The target is the IMS import disulfide relay-system CHCH-CHCH-like Cx9C domain-containing protein from Saccharomycetales.

Target sequence: MDQTKPGFLDQFLLEDISRHCPHQFLSFHQCMTLPQPDPNQCFQQQVDLTKCIKTSVPSFAKIQNECFGKMQAYEACLKMNKSNTKSCSHELQNLRNCAFGTIDK

Starting nanobody, numbered sequentially along the chain: EVQLLESGGGEVQPGGSLRLSCAASGFTFRGAVSSWYRQAPGKQREWVSVIFTDGRPDYAESVKGRFTISRDNAKNTLYLQMSSLRAEDTAVYYCAKTIFLDFRFVYYWGQGTLVTVKP

Co-folded model of the target and the binder:
């Protein structure tokens, strides 16, 4: 499967994020789409959006409750492999399978 | 491959109007957040407008009341209707689309279309 194309889960999550965190999303989006000399320039916007997603986006709350271990494994793998995120495809697939199961009842 | 192609730029008199289009190809982004940016000569690229997945628009203060963002999901095309154009609106206009993929945001850019407001 081509993992560079968004599926139903990806589109559903974007819709839920943009519905519940529009200002934080816009702020982060604006920062990330501007030319940036410092890769950490959008850190505060990233923190603000992450906080909103975790507290105010129902689909993510459900995934966090049901898929916590798989989410933590994926996040840990990404932190260890910042230059090669493809090395985390196993962790990603485990998380996707769990998350899809939580929203596809 | 995903591509965004802007069109509709050109020369216009002050007070005039133009309609910009941004056609997406490669695959459908019906659930994307779509936006317009611009970069005037010698200035940094700046945000102009956004349309969220639910169709709600927002605008930079400098263009509120003069510009209208819209989209046609069936044609996978984003629009910017510009009216009451001023010299300071002269810029290359870029469309951008944001999707969510693999629990991460992904951004796509067009190549730009030039709008010149003649004195």
């Amino acid at each position: 499967m081509d993992q560079t194309k968004p599926g139903f889960l990806d589109q559903f999550l974007l819709e839920d994020i943009s519905r519940h965190c529009p200002h934080q999303f816009l702020s982060f989006h604006q920062c990330m789409t501007l030319p940036q000399p410092d890769p950490n320039q959008c850190f505060q916007q990233q923190v603000d959006l992450t906080k909103c997603i975790k507290t105010s986006v129902p689909s993510f709350a459900k995934i966090q409750n049901e898929c916590f271990g798989k989410m933590q494994a994926y996040e840990a793998c990404l932190k260890m492999n910042k230059s090669n995120t493809k090395s985390c495809s196993h962790e990603l697939q485990n998380l996707r399978n769990c998350a899809f199961g939580t929203i596809d009842k | 491959e995903v591509q965004l192609l802007e069109s509709g730029g050109g020369e216009v008199q002050p007070g005039g109007s133009l309609r910009l289009s941004c056609a997406a190809s490669g695959f459908t982004f019906r659930g994307a957040v779509s936006s317009w940016y611009r970069q005037a000569p010698g200035k940094q690229r700046e945000w102009v407008s956004v349309i969220f997945t639910d169709g709600r628009p927002d605008y930079a203060e400098s263009v509120k009341g003069r510009f209208t963002i819209s989209r046609d999901n069936a044609k996978n095309t984003l629009y910017l209707q510009m009216s009451s154009l001023r010299a300071e609106d002269t810029a290359v206009y870029y469309c951008a689309k944001t999707i969510f993929l693999d629990f991460r945001f992904v951004y796509y850019w067009g190549q730009g279309t030039l709008v010149t407001v003649k004195p």

All structures and binding effects here are model predictions, and experiments might show otherwise.

What does L101R do in the binder's CDR3, where leucine rests against target loop residues T4, K5 and P6?

Result: Binding is expected to stay about the same, so the start remains the running best. Arginine leaves the loop and only grazes target D10, which suggests those loop contacts contribute little.

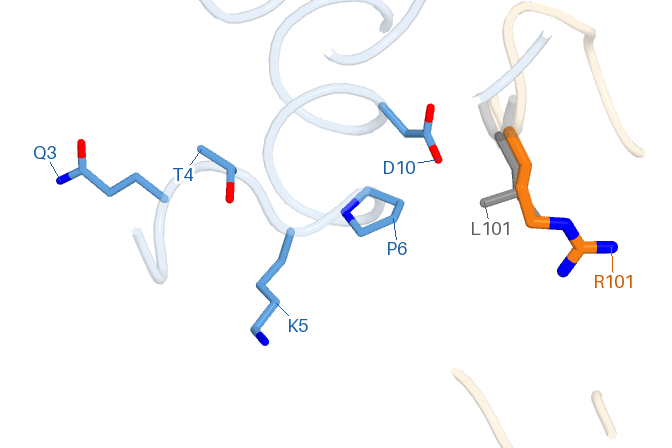
L101R beside target T4, K5, P6 and D10, with the old side chain gray, the new one orange and target residues blue. Each close-up shows one of several predicted models, with close polar atoms joined by dashes; the discussion ignores those that don't recur across predictions.

How does P57T+Y107F fare? In CDR2, P57 has no stable target contact, while Y107 in CDR3 lies against target H29 and M32.

Result: The pair is expected to help and becomes the running best. T57 also has no lasting contact, but F107 meets target F28, M32 and T33. Dropping the hydroxyl may suit this largely nonpolar patch, though neither edit is tested alone.

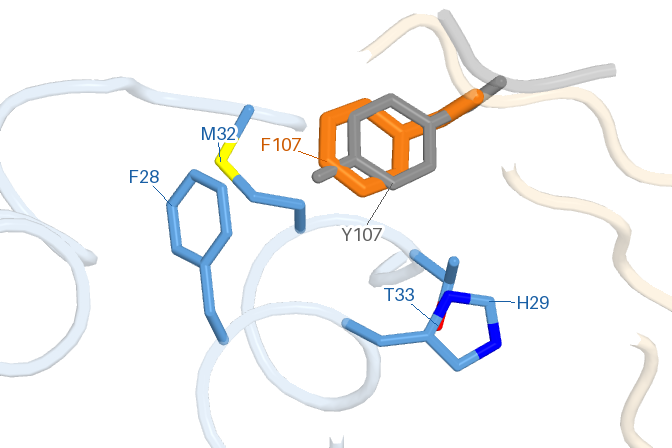
Y107F with target F28, H29, M32 and T33.

What about F100Y+L101I in CDR3? F100 sits among target L13, L14, I17 and F60, and L101 now just brushes target P6 and D10.

Result: No real change is expected, and neither edit is kept. Y100 has the same partners, while I101 touches target T4 and D10. Retaining the aromatic ring probably preserves the packing.

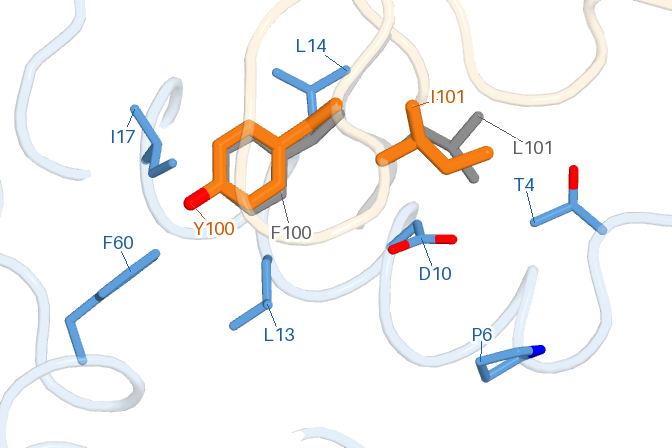
F100Y+L101I among target T4, D10, L13, L14, I17 and F60.

What happens when D54Q+D102I replaces two aspartates? D54 in CDR2 skims target E15 and R19. D102 in CDR3 hydrogen-bonds through its backbone to target D10 and Y74 and touches L92, though its charge lies near the similarly negative D10.

Result: This candidate is expected to hurt badly. It cannot be placed on the target with confidence, so there are no contacts to show which edit is responsible.

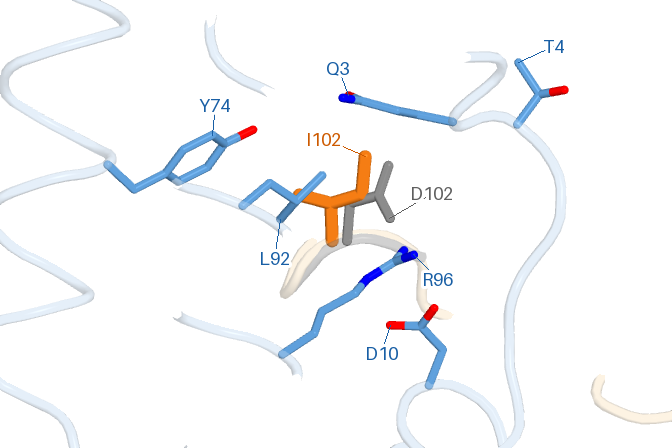
D102I with target D10, Y74, L92 and R96.

How does an added hydroxyl, F103Y, affect the CDR3 ring lying against target L13, F60 and L95?

Result: The edit is expected to hurt. Tyrosine keeps target L13 and L95 but loses F60, perhaps because a polar tip fits poorly in these hydrophobic surroundings.

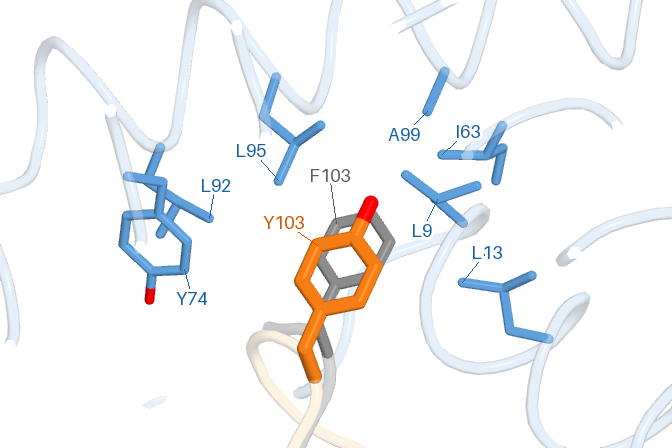
F103Y amid target L9, L13, Y74, L92 and L95.

Where does R56K+F107A lead? R56 in CDR2 hydrogen-bonds to the backbone of target S18, and F107 covers target F28, M32 and T33.

Result: Together they are expected to hurt. K56 has no stable partner, and A107 scarcely reaches target H29 and T33. Either the lost bond or the missing ring could account for it.

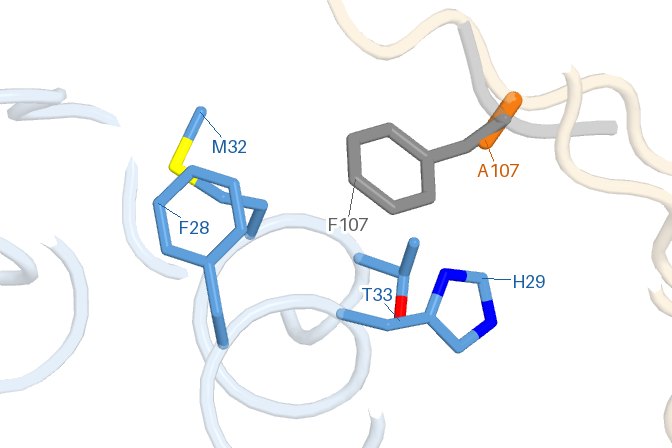
F107A facing target F28, H29, M32 and T33.

Does G31S matter in CDR1, where glycine only skims target Q11 and L14?

Result: Predicted binding holds level, and glycine stays. Serine leans on target Q11, apparently too small a gain to register.

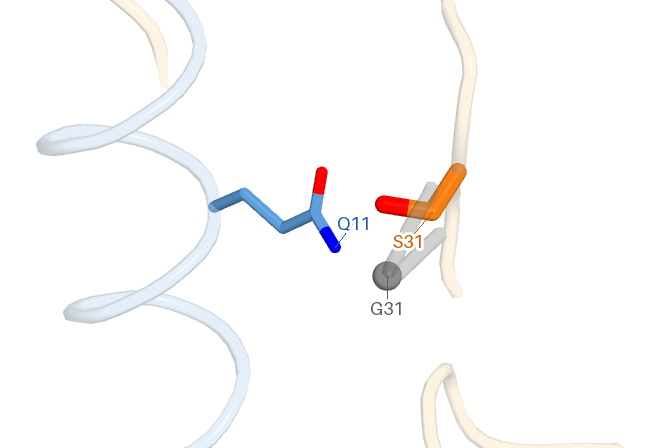
G31S next to target Q11.

What comes of F52W+T53N in CDR2? F52 contacts target S18 and F25, and T53 touches target L14.

Result: These edits are expected to help, and both join the running best. W52 spans target S18, P22, F25 and L26, while N53 meets target L14 and E15. The broader ring plausibly covers more hydrophobic surface, but its share cannot be separated from asparagine's.

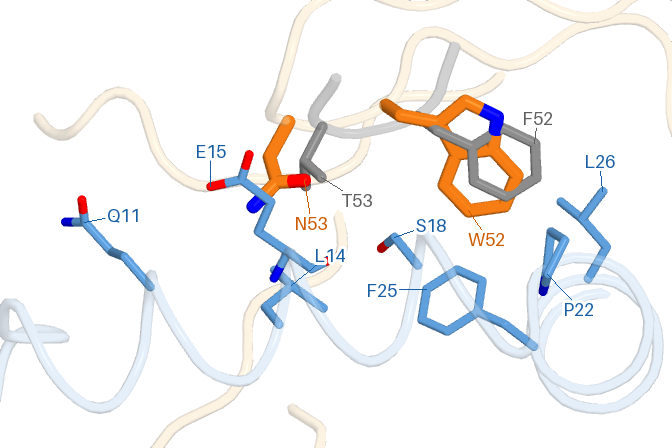
F52W+T53N against target L14, E15, S18, P22, F25 and L26.

And G31M+W52I? It replaces the glycine near target Q11 and L14, along with the tryptophan lying across target S18, P22, F25 and L26.

Result: The expected effect is neutral, so the running best stands. I52 retains only target L26, while M31 reaches target E15 and binder S35 gains a hydrogen bond to target H29. Such gains may offset the lost ring.

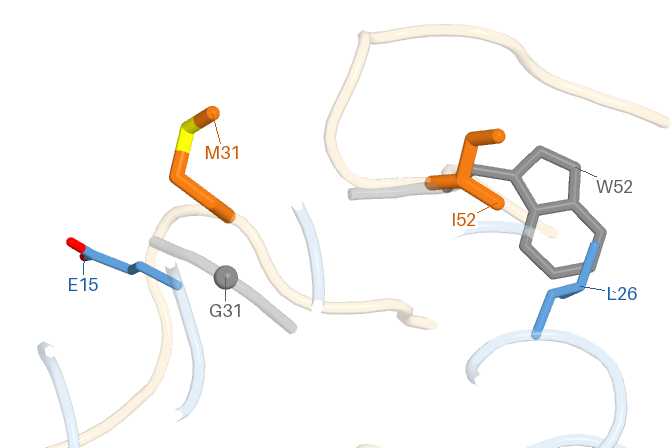
G31M+W52I near target E15 and L26, with the old binder laid onto the new pose.

What is the effect of V33F+L101E? V33 in CDR1 nestles against target L14 and F25, and L101 touches target T4.

Result: The combination is expected to hurt greatly. F33 keeps target F25 but trades L14 for H29, and E101 grazes target D10. The ring may be too bulky, the neighboring acids may repel, or both.

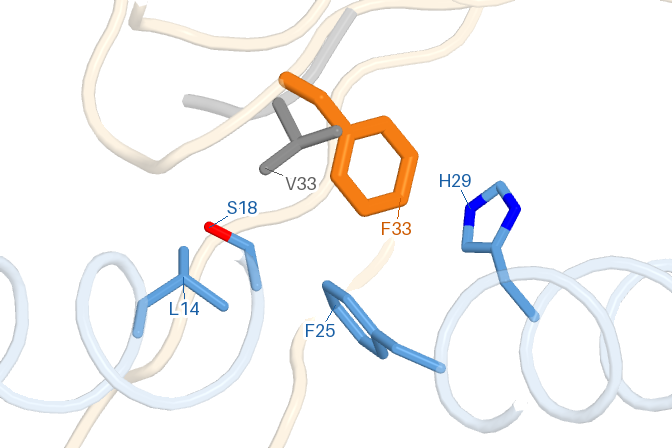
V33F with target L14, S18, F25 and H29.

How does F107N compare, putting an amide where the ring meets target F28, H29 and M32?

Result: It is expected to hurt. Asparagine hydrogen-bonds to target H29 but gives up F28 and M32, suggesting that nonpolar coverage is worth more here than the new bond.

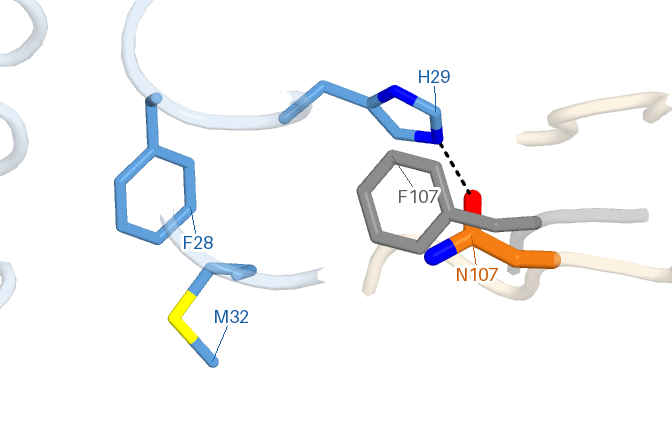
F107N beside target F28, H29 and M32.

What does N53K+A96Y bring? N53 lies against target L14 and E15, while A96, at the base of CDR3, hardly reaches target H29.

Result: This pair is expected to hurt. K53 forms a salt bridge with target E15 but leaves L14, and Y96 meets target T33. The binder's framework residues Y37 and R45 lose hydrogen bonds to the target, which may outweigh the new charge pair.

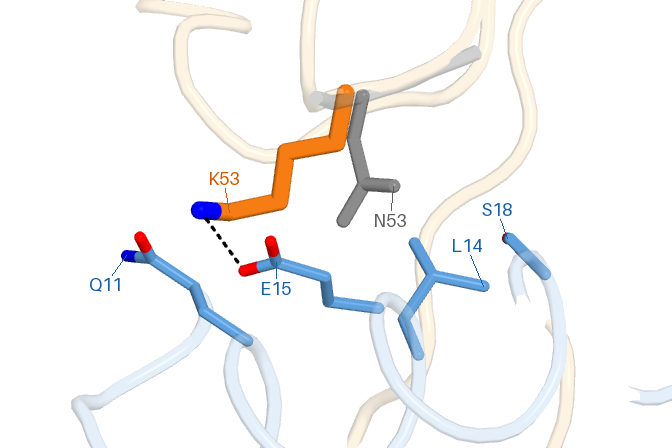
N53K near target Q11, L14, E15 and S18.

What if the candidate is A96T+F103I? A96 is at the fringe of target H29, and F103 now contacts target L9, L13, F60 and L95.

Result: The edits are expected to hurt severely. T96 rests on target H29, while I103 gains a backbone hydrogen bond to target D10 but loses L9 and L13. Isoleucine probably underfills the space, although threonine may contribute to the loss.

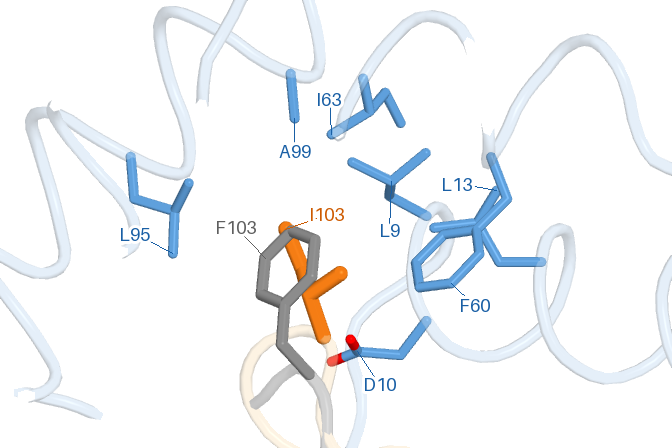
F103I among target L9, D10, L13, F60 and L95.

How does F100T play out, exchanging the ring against target L13, L14, I17 and F60 for a small polar side chain?

Result: On its own, this edit is expected to hurt a great deal. Threonine touches only target D10. Since tyrosine is tolerated here, a large ring on this hydrophobic patch seems to be what counts.

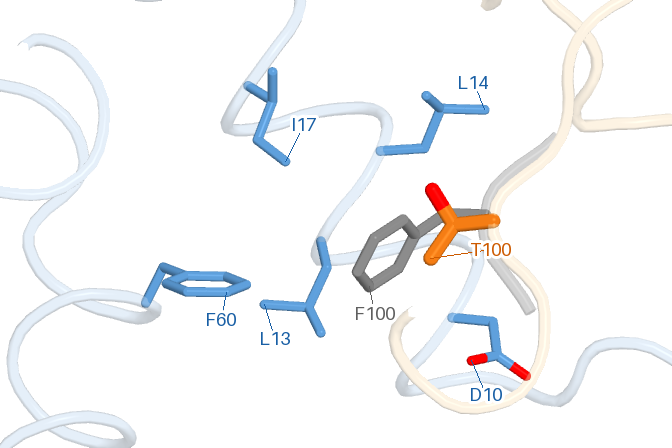
F100T with target D10, L13, L14, I17 and F60.

What follows from R56S+L101F? R56 now only brushes target S18 and R19, and L101 rests on target T4.

Result: The candidate is expected to hurt substantially. S56 makes no lasting contact, while F101 spreads over target Q3, T4, K5 and P6. The contacts do not readily explain so large a loss.

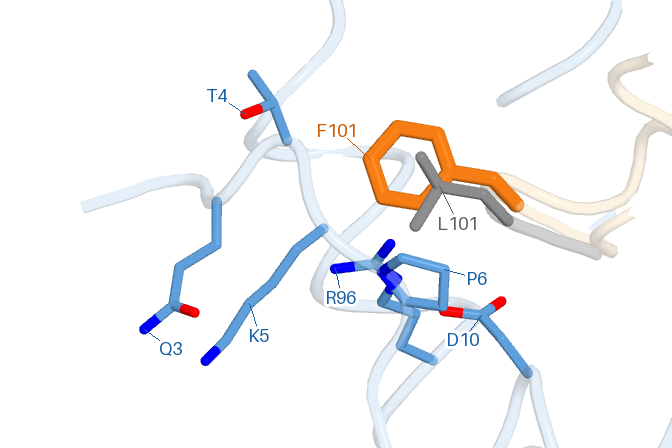
L101F along target Q3, T4, K5 and P6.

What does one extra carbon, V33I, do where valine meets target L14 and F25?

Result: The edit is expected to help and is carried forward. Isoleucine keeps the same partners, and binder N53 and R56 gain hydrogen bonds to target S18. It may fill the space more snugly than valine without the bulk of phenylalanine.

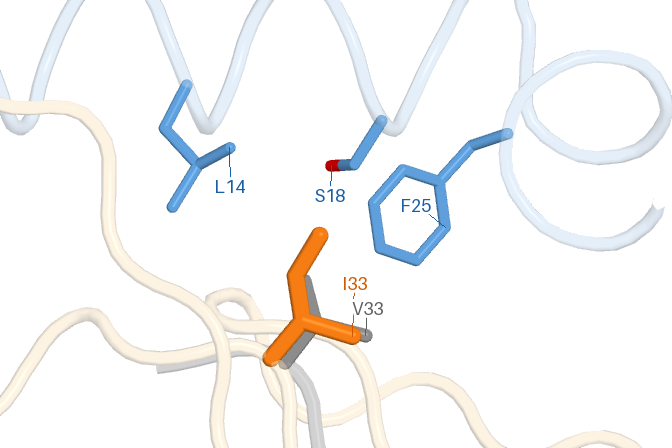
V33I against target L14, S18 and F25.

How about D54Y+T98K? D54 now touches target E15 and forms a salt bridge with target R19, while T98 in CDR3 contacts target F25.

Result: These edits are expected to hurt sharply. Y54 lies on target S18 and R19 without the charge pairing. K98 reaches target H29, which binder Y37 lets go. Either disruption could be the cause.

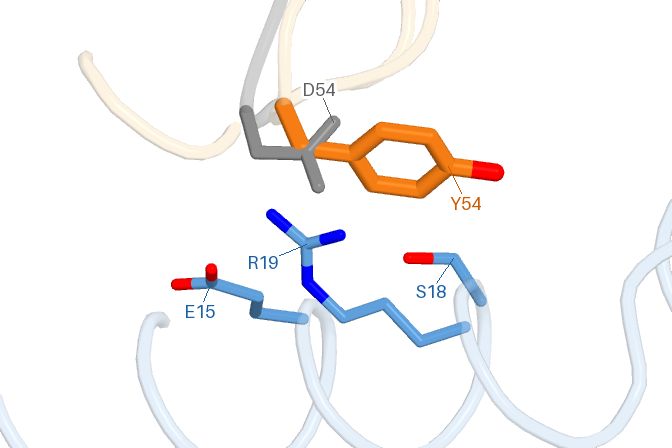
D54Y beside target E15, S18 and R19.

What does F103L change, with the ring now surrounded by target L9, L13, Y74, L92 and L95?

Result: Leucine is expected to hurt. It gains a backbone hydrogen bond to target D10 but loses L13 and Y74, so the site appears to need phenylalanine's size and shape as well as its hydrophobicity.

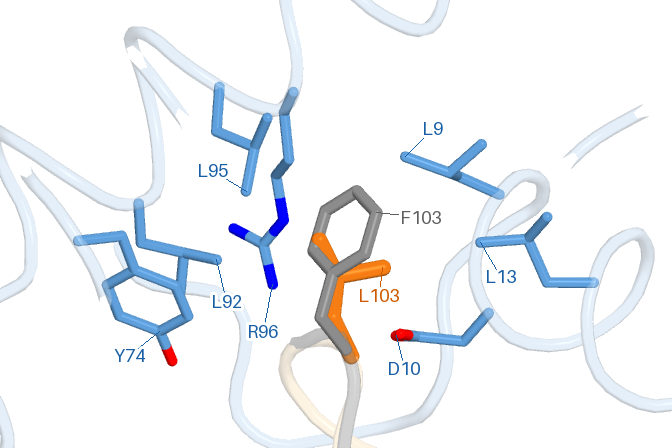
F103L amid target L9, D10, L13, Y74, L92 and L95.

The best design overall carries V33I+F52W+T53N+P57T+Y107F. It is predicted to bind far better than the start, with a confidently modelled interface.

Final sequence: EVQLLESGGGEVQPGGSLRLSCAASGFTFRGAISSWYRQAPGKQREWVSVIWNDGRTDYAESVKGRFTISRDNAKNTLYLQMSSLRAEDTAVYYCAKTIFLDFRFVFYWGQGTLVTVKP

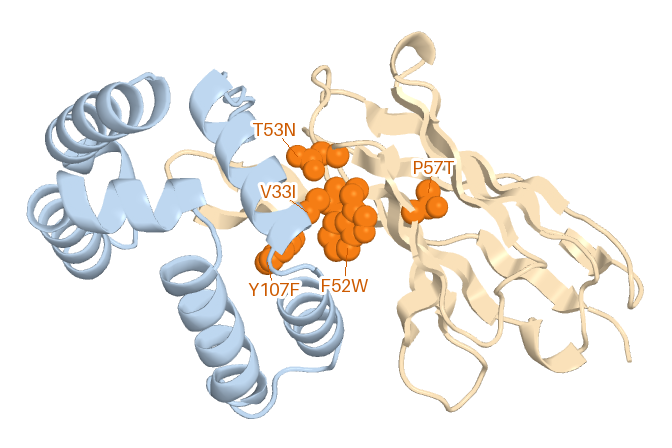
The final complex, with the target pale blue, the binder pale orange and side chains that differ from the start as orange spheres.

For this target, the predictions favor aromatic CDR3 side chains on its hydrophobic helical surfaces. That means a ring at binder position 100 for target L13, L14 and I17, and phenylalanine at 103 for the patch around target L13 and L95. Phenylalanine is also favored at 107, near target F28 and H29. Binder F105, never edited, adds packing around target I17 and F25.

Outside CDR3, they favor isoleucine at binder position 33 and the pairing of W52 with N53. In the final model, binder D54 and D102 form salt bridges with target R19 and R96 respectively, and framework Y37 hydrogen-bonds to target H29. These look worth preserving, though none is tested alone.

The predictions disfavor shrinking the rings at 100, 103 or 107, even in exchange for a hydrogen bond, and adding a hydroxyl at 103. Paired edits also suggest caution with much bulkier side chains at 33, 96 and 98, and extra contact between position 101 and the target's N-terminal loop brings no evident predicted benefit.